Student: The target is the putative ABC transporter solute-binding protein YclQ from Rhodobacterales.

Target sequence: MSRHLLKSAILAVTVATSVQASDVQLTTPSGVVSVPQHPERVLSFDISVLDTLTALDVSVVGLVDPIYIPALEGLNDGTKPNIGTLFEPNFEQVFALKPDLIITGPRTMQQVDALAKIAPTVDMSPFSDDIETVVKTQTTELGALFGKQDKAAELIDQLHTSLEELRGLTAGAGKGLIVMTNGPKISVFGPGSRFGWVHETFGVEPLFEEVEAQTHGEAISFEFLHDANPDWMIIFDRTRATQSDGPIANETLDNELVAQTTAMQKGQVIYVHPADFYIATNGVRSLQDTVDQFIAAYSGAH

Starting minibinder: MTLKEFLELVESIKDINESEIYKYKKIGKKFKDSQNDPEVARLYIHLVIFLNYDVGKDVLIKEIKKIIEKR

A model of the two together, with the target as the first chain:
């Protein structure tokens, strides 16, 4: 009797229970897609997603070049092959790496069908114009995908707390204008623009209720900026963000008319970290960094 | 507005500036809100991506056509 019980117990102990991977739902602009949990060989052609994966302690097996983001340059340690640019995949290198998940963003969206011939491909472009919802949802879903749920919750709780603090500081603190410099040229942005989340999510009071702001291709005059006279200027240096040549923002804005603005006179000026603001906009660390810059500036104005 | 009219609108967008971004977003949002339709809501998100990044026009057109053919 005891020998049969020991043999049965040994056989029961030696039968490996398979760990069943669950599917995780990923929210995309085209709907929700299911992906098996714990992909092992991941590529991201989106810097926002790469930023969030890095914050979750999730490794990728290849890197785009350039990375643009100073905080992410440490990933380029010589162990990860170049998979192309943010815009143009190196399909031969992608194939050679044998990924089991490829993630795209807006700048690679047109490549989804071609990349899907190599491996499962998910477009993680923003699924909403509400940046807070996008970042929290994507951080949660990537956390679940890689078994990093506790870290994801920590990052989301920190971001939520920081956004609540920031909205308390921006309320009634004066009217802000988003100013882009592109070499010697300036453009402005407001509510409903690509950067409208500065008003809608951060609670920066807009200078005007409806946006008549110029695009990247249309410059405004320094007289326009002087006459608009914002209480706050949020300055985005596109030349630095894109690693282009030309004057930087403080050179472009070194002007008597700009110096006479309320924002400049009171030091109510935020030079955002350009690549976090423009390239990695929806990354959980990148957004937290941008929130921290605004908290520091609005706290100092008291 | 119909899906076919929305397709024609999207096909007509060639050069994007900030004032036209707001115009097209407003038209697209009105279309989305009038339809109460999850597929149209996703088309609106693709429109926003196209307008914000100046990419994915062909993806948006493909998605509109797919819905028209299904219906």
């Amino acid at each position: 009797m005891s020998r049969h019980l020991l043999k049965s117990a040994i056989l029961a102990v030696t039968v490996a229970t398979s760990v069943q991977a669950s599917d995780v739902q990923l929210t995309t602009p085209s709907g929700v897609v299911s992906v098996p949990q714990h992909p092992e060989r991941v590529l991201s052609f989106d810097i926002s997603v790469l930023d969030t994966l890095t914050a979750l302690d999730v490794s990728v097996v290849g890197l785009v070049d350039p990375i643009y983001i100073p905080a992410l340059e440490g990933l380029n340690d010589g162990t990860k092959p170049n998979i192309g640019t943010l815009f143009e995949p190196n399909f031969e290198q992608v194939f050679a790496l044998k990924p089991d998940l490829i993630i795209t963003g807006p700048r690679t969206m047109q490549q989804v069908d071609a990349l899907a011939k190599i491996a499962p491909t998910v477009d993680m472009s923003p699924f909403s114009d509400d940046i807070e919802t996008v970042v929290k949802t994507q951080t949660t879903e990537l956390g679940a995908l890689f078994g990093k749920q506790d870290k994801a919750a920590e990052l989301i709780d920190q971001l939520h707390t920081s956004l609540e603090e920031l909205r308390g500081l921006t309320a009634g603190a004066g009217k802000g204008l988003i100013v882009m410099t592109n070499g010697p040229k300036i453009s402005v942005f407001g509510p409903g623009s690509r950067f409208g989340w500065v008003h809608e999510t951060f609670g920066v009071e807009p200078l005007f209720e409806e946006v008549e702001a110029q695009t990247h291709g249309e410059a405004i005059s320094f007289e326009f900026l002087h006459d608009a006279n914002p209480d706050w200027m949020i300055i985005f240096d596109r030349t630095r963000a894109t690693q282009s040549d030309g004057p930087i923002a403080n050179e472009t804005l070194d002007n008597e008319l700009v110096a006479q603005t309320t924002a400049m006179q009171k030091g109510q000026v935020i030079y955002v970290h350009p690549a976090d603001f423009y390239i990695a906009t929806n990354g959980v660390r990148s957004l937290q960094d941008t929130v921290d810059q605004f908290i520091a500036a609005y706290s100092g104005a008291h | 507005m119909t899906l076919k009219e929305f397709l024609e609108l999207v096909e007509s967008i060639k050069d994007i500036n900030e004032s036209e971004i707001y115009k097209y977003k407003k038209i697209g949002k009105k279309f989305k809100d009038s339809q109460n339709d999850p597929e149209v809501a996703r088309l609106y998100i693709h429109l926003v991506i196209f307008l914000n990044y100046d990419v994915g026009k062909d993806v948006l057109i493909k998605e509109i056509k797919k819905i028209i053919e299904k219906r």

Every structure and every effect on binding here is a computational prediction rather than a measurement.

Does E18D/I45L strengthen the binder's hold on the target?

Tutor: No, predicted binding gets weaker. Binder E18 rests against the target's F189, whereas the shorter D18 only grazes it, along with M180 and S187. L45 keeps I45's contacts with target P29 and F127. Lost reach at position 18 may be the cost, but the substitutions are not separated.

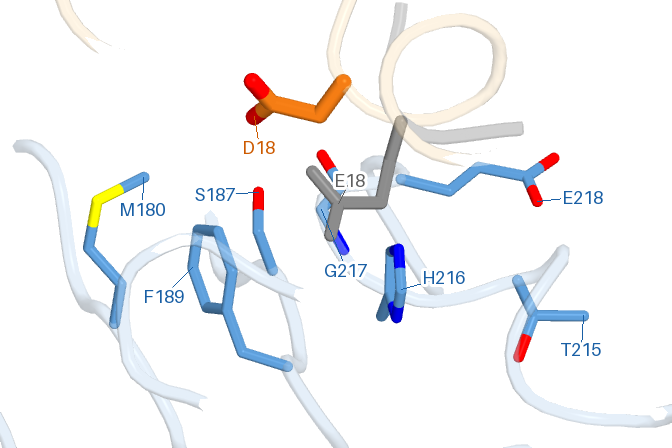
E18D near target M180, S187 and F189, with the old side chain gray, the new one orange and target residues blue. The close-ups each come from a single predicted structure, whose polar contacts are dashed; the description keeps to bonds found in a majority of the models.

Student: What is the net effect of I45L/Y53S on the parent sequence, which is still the starting design?

Tutor: A large net loss in predicted binding, with no reliable placement on the target. Binder Y53 lies against target P106, R107 and R194. Serine cannot cover that surface as an aromatic ring does, a plausible cause, though I45L may contribute.

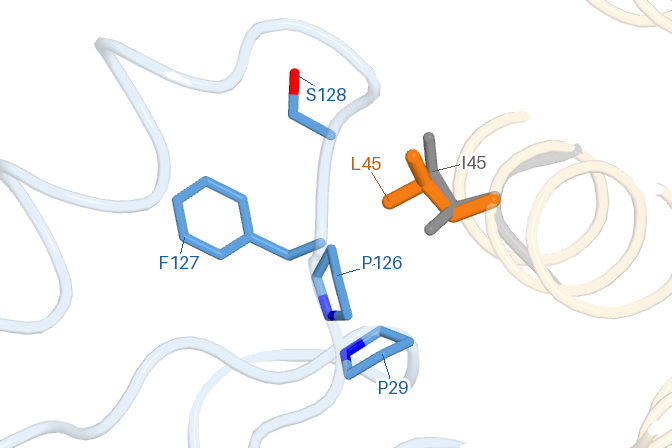
I45L overlaid on the parent's pose, near target P29 and F127.

Student: Hypothetically, would N17F/E18L make binding worse or better?

Tutor: Far worse in the prediction, and the binding arrangement becomes uncertain. The binder's loop residue N17 has no steady partner, while E18 meets target F189. Both become hydrophobic, which may be unsuitable if these positions stay partly exposed to water.

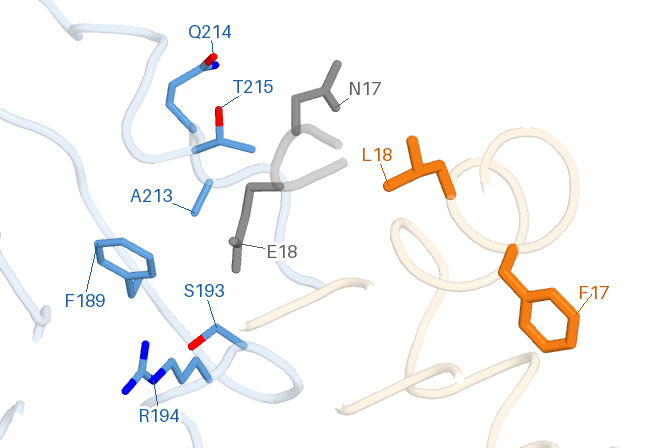
N17F/E18L overlaid on the parent's pose, near target F189, R194 and T215.

Student: I'm deciding whether to order R42W/K57R. Does it bind better or worse than the parent sequence?

Tutor: Worse; predicted binding drops. W42 keeps R42's contact with target S30 and adds P29, and binder Y53 gains target P126. R57 loses K57's faint touch on target Q110. These contacts do not readily explain the drop.

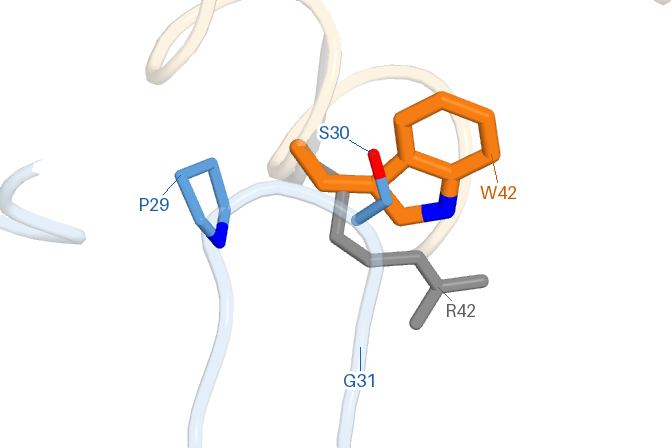
R42W beside target P29, S30 and G31.

Student: Is K25G/N52I a gain-of-affinity pair?

Tutor: No, it sharply reduces predicted affinity and leaves no dependable pose. In the parent sequence, K25 hydrogen-bonds to the backbone of target G192, and N52 sits against target R194. Glycine removes that bonding group and can loosen a helix, while isoleucine puts a nonpolar group beside a charge. Either could hurt.

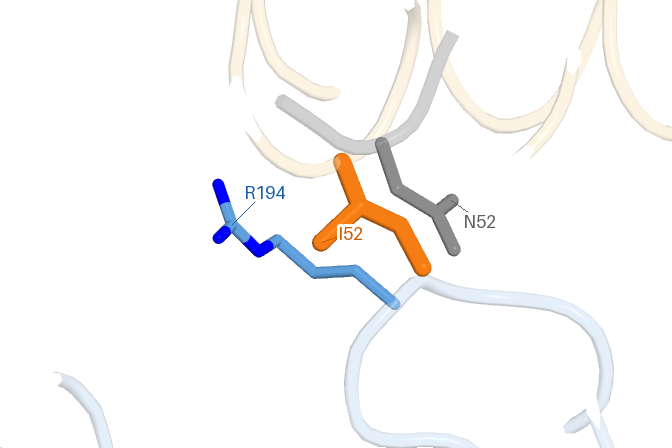
N52I beside target R194.

Student: Claim: K25E/I49L and the parent sequence bind about equally. True or false?

Tutor: False; the variant is predicted to bind worse, and its placement is unclear. Glutamate cannot donate K25's hydrogen bond to target G192. Binder I49 contacts target P29 and M109, and leucine keeps its hydrophobic character, so the charge reversal is the likelier cause, though this round does not isolate it.

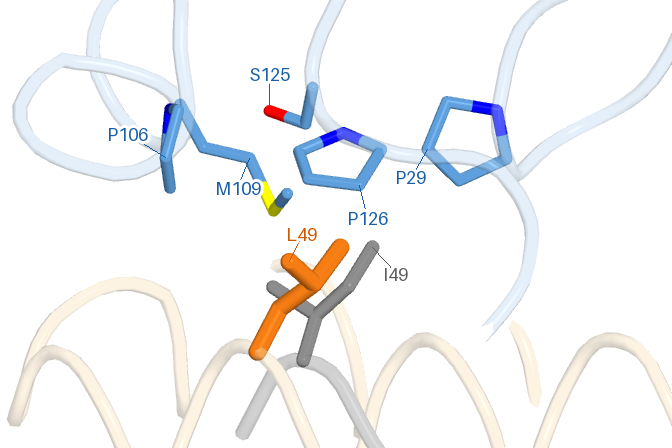
I49L among target P29, P106 and M109.

Student: Does H46F/V55I strengthen the binder's hold?

Tutor: No, predicted binding stays roughly where it was. F46 keeps target P29 but trades H46's hydrogen bond to S30 for contact with M109. Binder V55 only skims target P106, while I55 reaches R107 and Q110. Gains and losses may cancel, and neither substitution is kept.

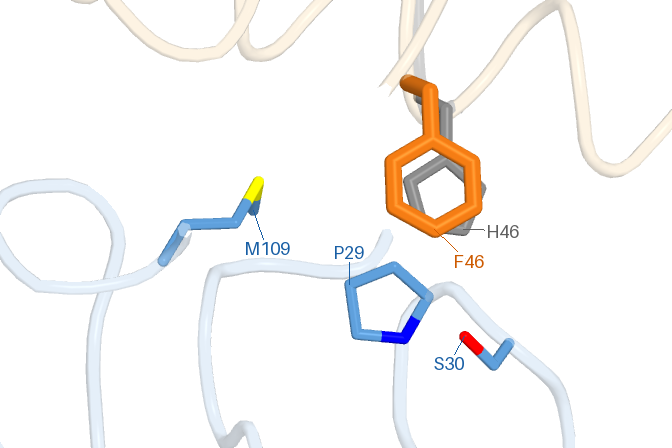
H46F beside target P29, S30 and M109.

Student: What is the net effect of Y22K/Y44H?

Tutor: Essentially none is predicted. Binder Y22 leans on target G192, whereas K22 hydrogen-bonds to the backbone of P191. H44 loses Y44's light touch on target D129. Elsewhere, binder K25 gains a salt bridge and N52 a hydrogen bond to that aspartate, and Y53 reaches target P126. The new contacts bring no clear benefit, so the parent sequence stays.

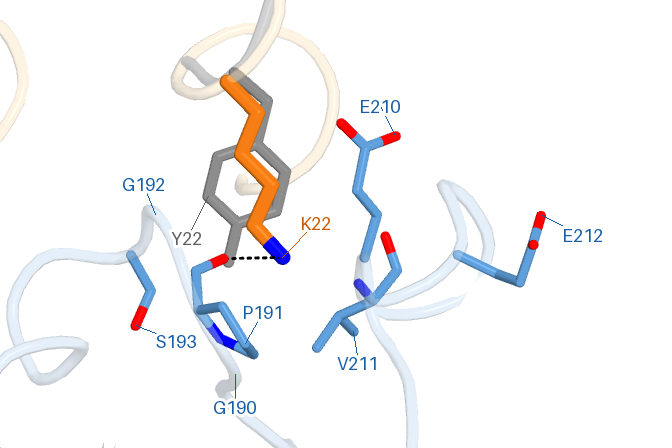
Y22K near target P191 and G192.

Student: Would N52T/V55R make this binder worse or better?

Tutor: Far better, by prediction, and this becomes the parent sequence. T52 still lies against target R194 and now hydrogen-bonds to it through the binder's backbone. In the nearby loop, V55 hardly reaches target P106, but R55 settles against F87 and R107. Binder I49 also gains target P106. Arginine's long chain and flat end can stack on aromatic rings and other arginines, which may suit this patch, but the credit belongs to the pair.

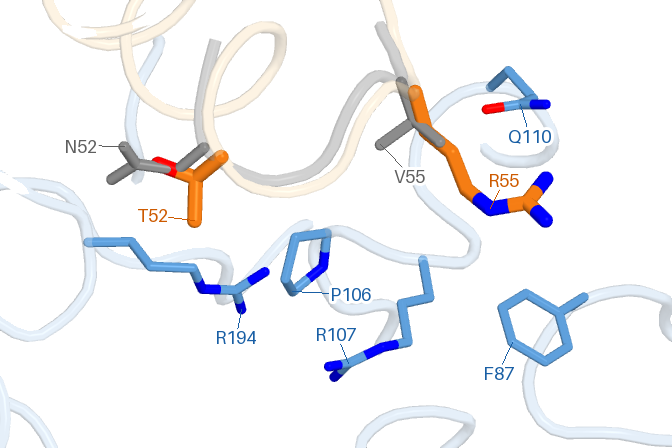
N52T/V55R with target F87, R107 and R194.

Student: I'm considering ordering E18R/Y22R. Does it bind better or worse than this new parent sequence?

Tutor: Worse; predicted binding falls steeply. In the parent, E18 contacts target F189 and G217, and Y22 contacts V211 and E212. R18 makes only glancing contacts, and R22 shifts to target E210. The nearby target acids apparently do not repay two arginines for the lost packing.

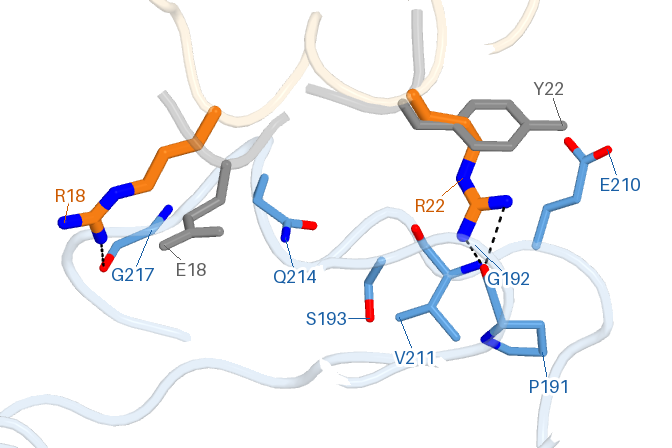
E18R/Y22R near target E210, V211 and G217.

Student: Is I49V/G56A a gain-of-affinity change?

Tutor: No, it reduces computed affinity. Binder I49 spans target P29, P106 and M109, while the smaller valine reaches only P106. A56 meets target M109 more fully than G56 does, but seemingly not enough to compensate.

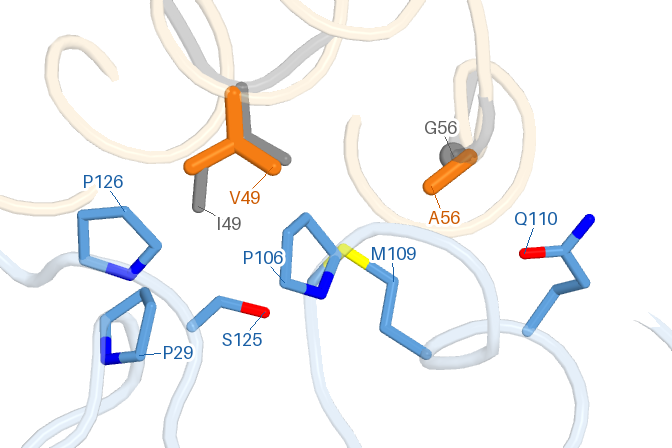
I49V/G56A among target P29, P106 and M109.

Student: Claim: I49W/Y53D binds about as well as the parent sequence. True or false?

Tutor: False; it is predicted to bind far worse, with no trustworthy pose. Tryptophan may crowd the space binder I49 fills, while aspartate removes the ring that Y53 lays against target P106 and R107.

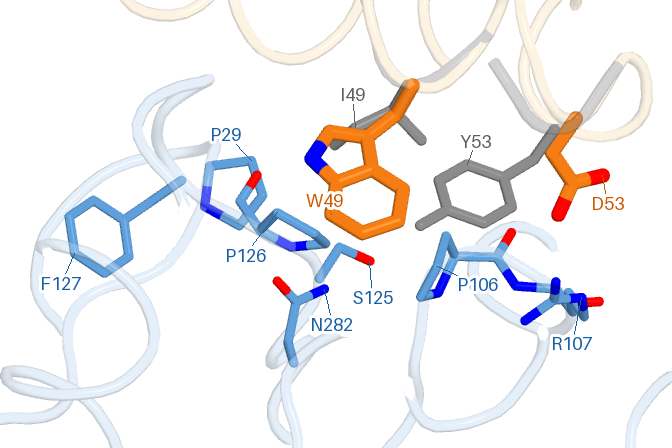
I49W/Y53D overlaid on the parent's pose, near target P29, P106 and R107.

Student: Does I49L/T52D strengthen the hold on the target?

Tutor: Yes, it strengthens predicted binding, and both substitutions carry forward. L49 keeps target P29 and M109, giving up P106 for S125 and P126. D52 retains T52's packing and backbone hydrogen bond with target R194; its negative charge may complement that arginine, although no salt bridge appears. Binder Y53 also regains target R194, and E63 hydrogen-bonds to target S30. Leucine is evidently acceptable here, which adds to the suspicion on K25E in the earlier round.

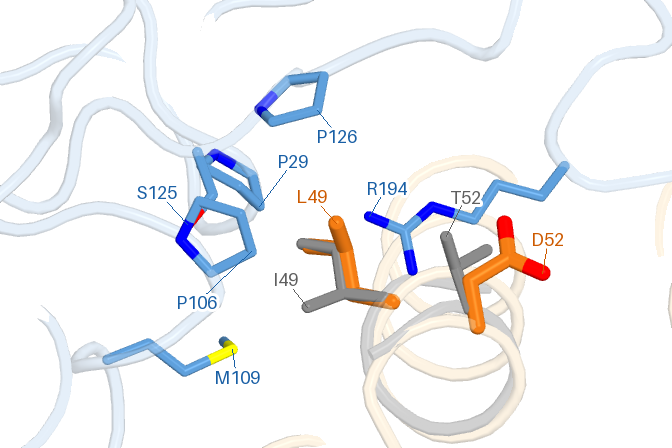
I49L/T52D with target P29, M109, S125, P126 and R194.

Student: What is the net effect of R42Q/R55L on that parent sequence?

Tutor: A large net loss in predicted binding. Q42 stays against target S30 and adds a hydrogen bond to its backbone, while L55 still meets target F87 and R107. However, binder H46 loses its hydrogen bond to the target's P29 backbone, and E63 loses its bond to S30. Those losses may matter, or leucine may be a poor stand-in for arginine.

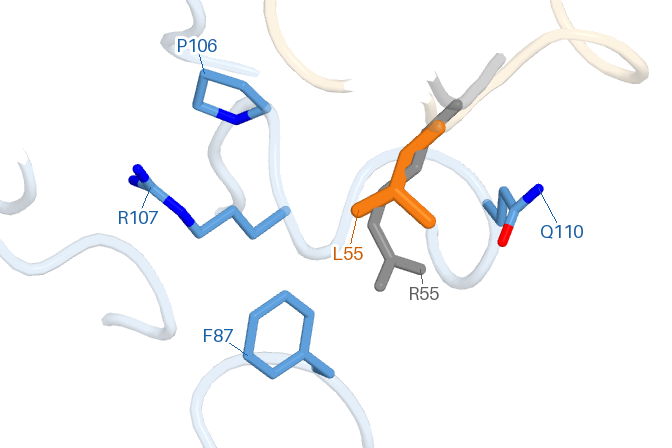
R55L beside target F87 and R107.

Student: Hypothetically, would R42M/Y53I make binding worse or better?

Tutor: Far worse, as modelled. M42 keeps target S30, and I53 keeps P106 and R107 but loses R194. Binder R55 gains a salt bridge to target E88 and a hydrogen bond to R107's backbone. Against that, binder Y22 loses target V211, and K25 and H46 lose their bonds to the target backbone. Such scattered changes suggest that the binder sits differently.

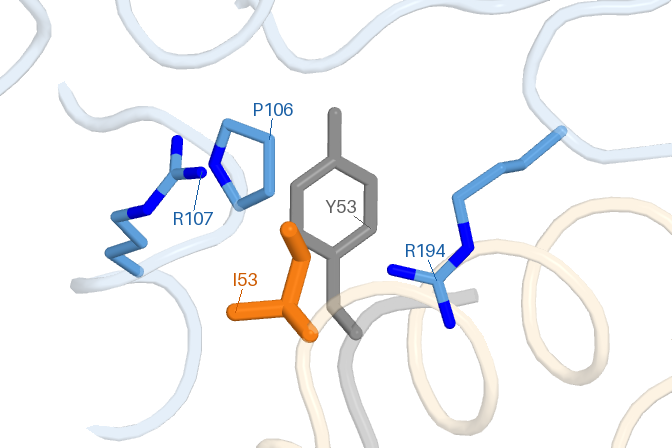
Y53I beside target P106, R107 and R194.

Student: Which design comes out best, and what does this target want?

Tutor: The best carries I49L/N52D/V55R relative to the start and is predicted to bind far better, with a confidently modelled interface.

Final sequence: MTLKEFLELVESIKDINESEIYKYKKIGKKFKDSQNDPEVARLYIHLVLFLDYDRGKDVLIKEIKKIIEKR

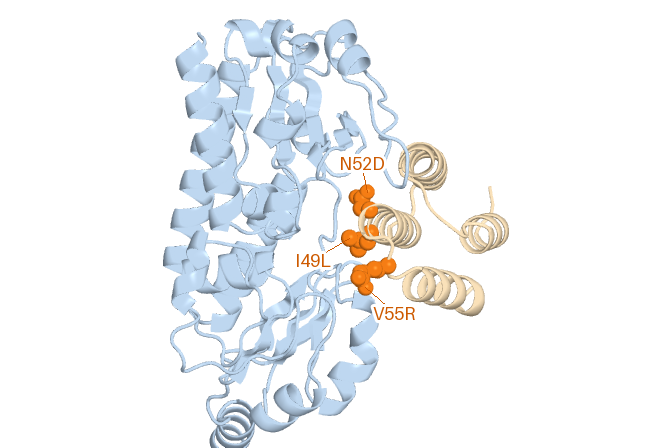
The final complex, with the target pale blue, the binder pale orange and the I49L/N52D/V55R side chains as orange spheres.

Tutor: The predictions favor an interface centered on the binder's third helix and the following loop. That means a medium hydrophobic side chain at 49 against target P29, M109 and P126; a small polar or acidic one at 52 beside R194; tyrosine at 53 across P106, R107 and R194; and arginine at 55 against F87 and R107.

Around this center, the favored design keeps binder I45 on target F127, with R42, H46 and E63 at target S30. Binder E18, Y22 and K25 hydrogen-bond to target T215, V211 and G192, respectively, while K26 and K62 form salt bridges with target E210 and D113.

The predictions disfavor variants that replace binder E18, K25, R42 or Y53, shrink or greatly enlarge position 49, or exchange R55 for leucine. Because every round pairs two substitutions, these preferences at single positions remain inferences.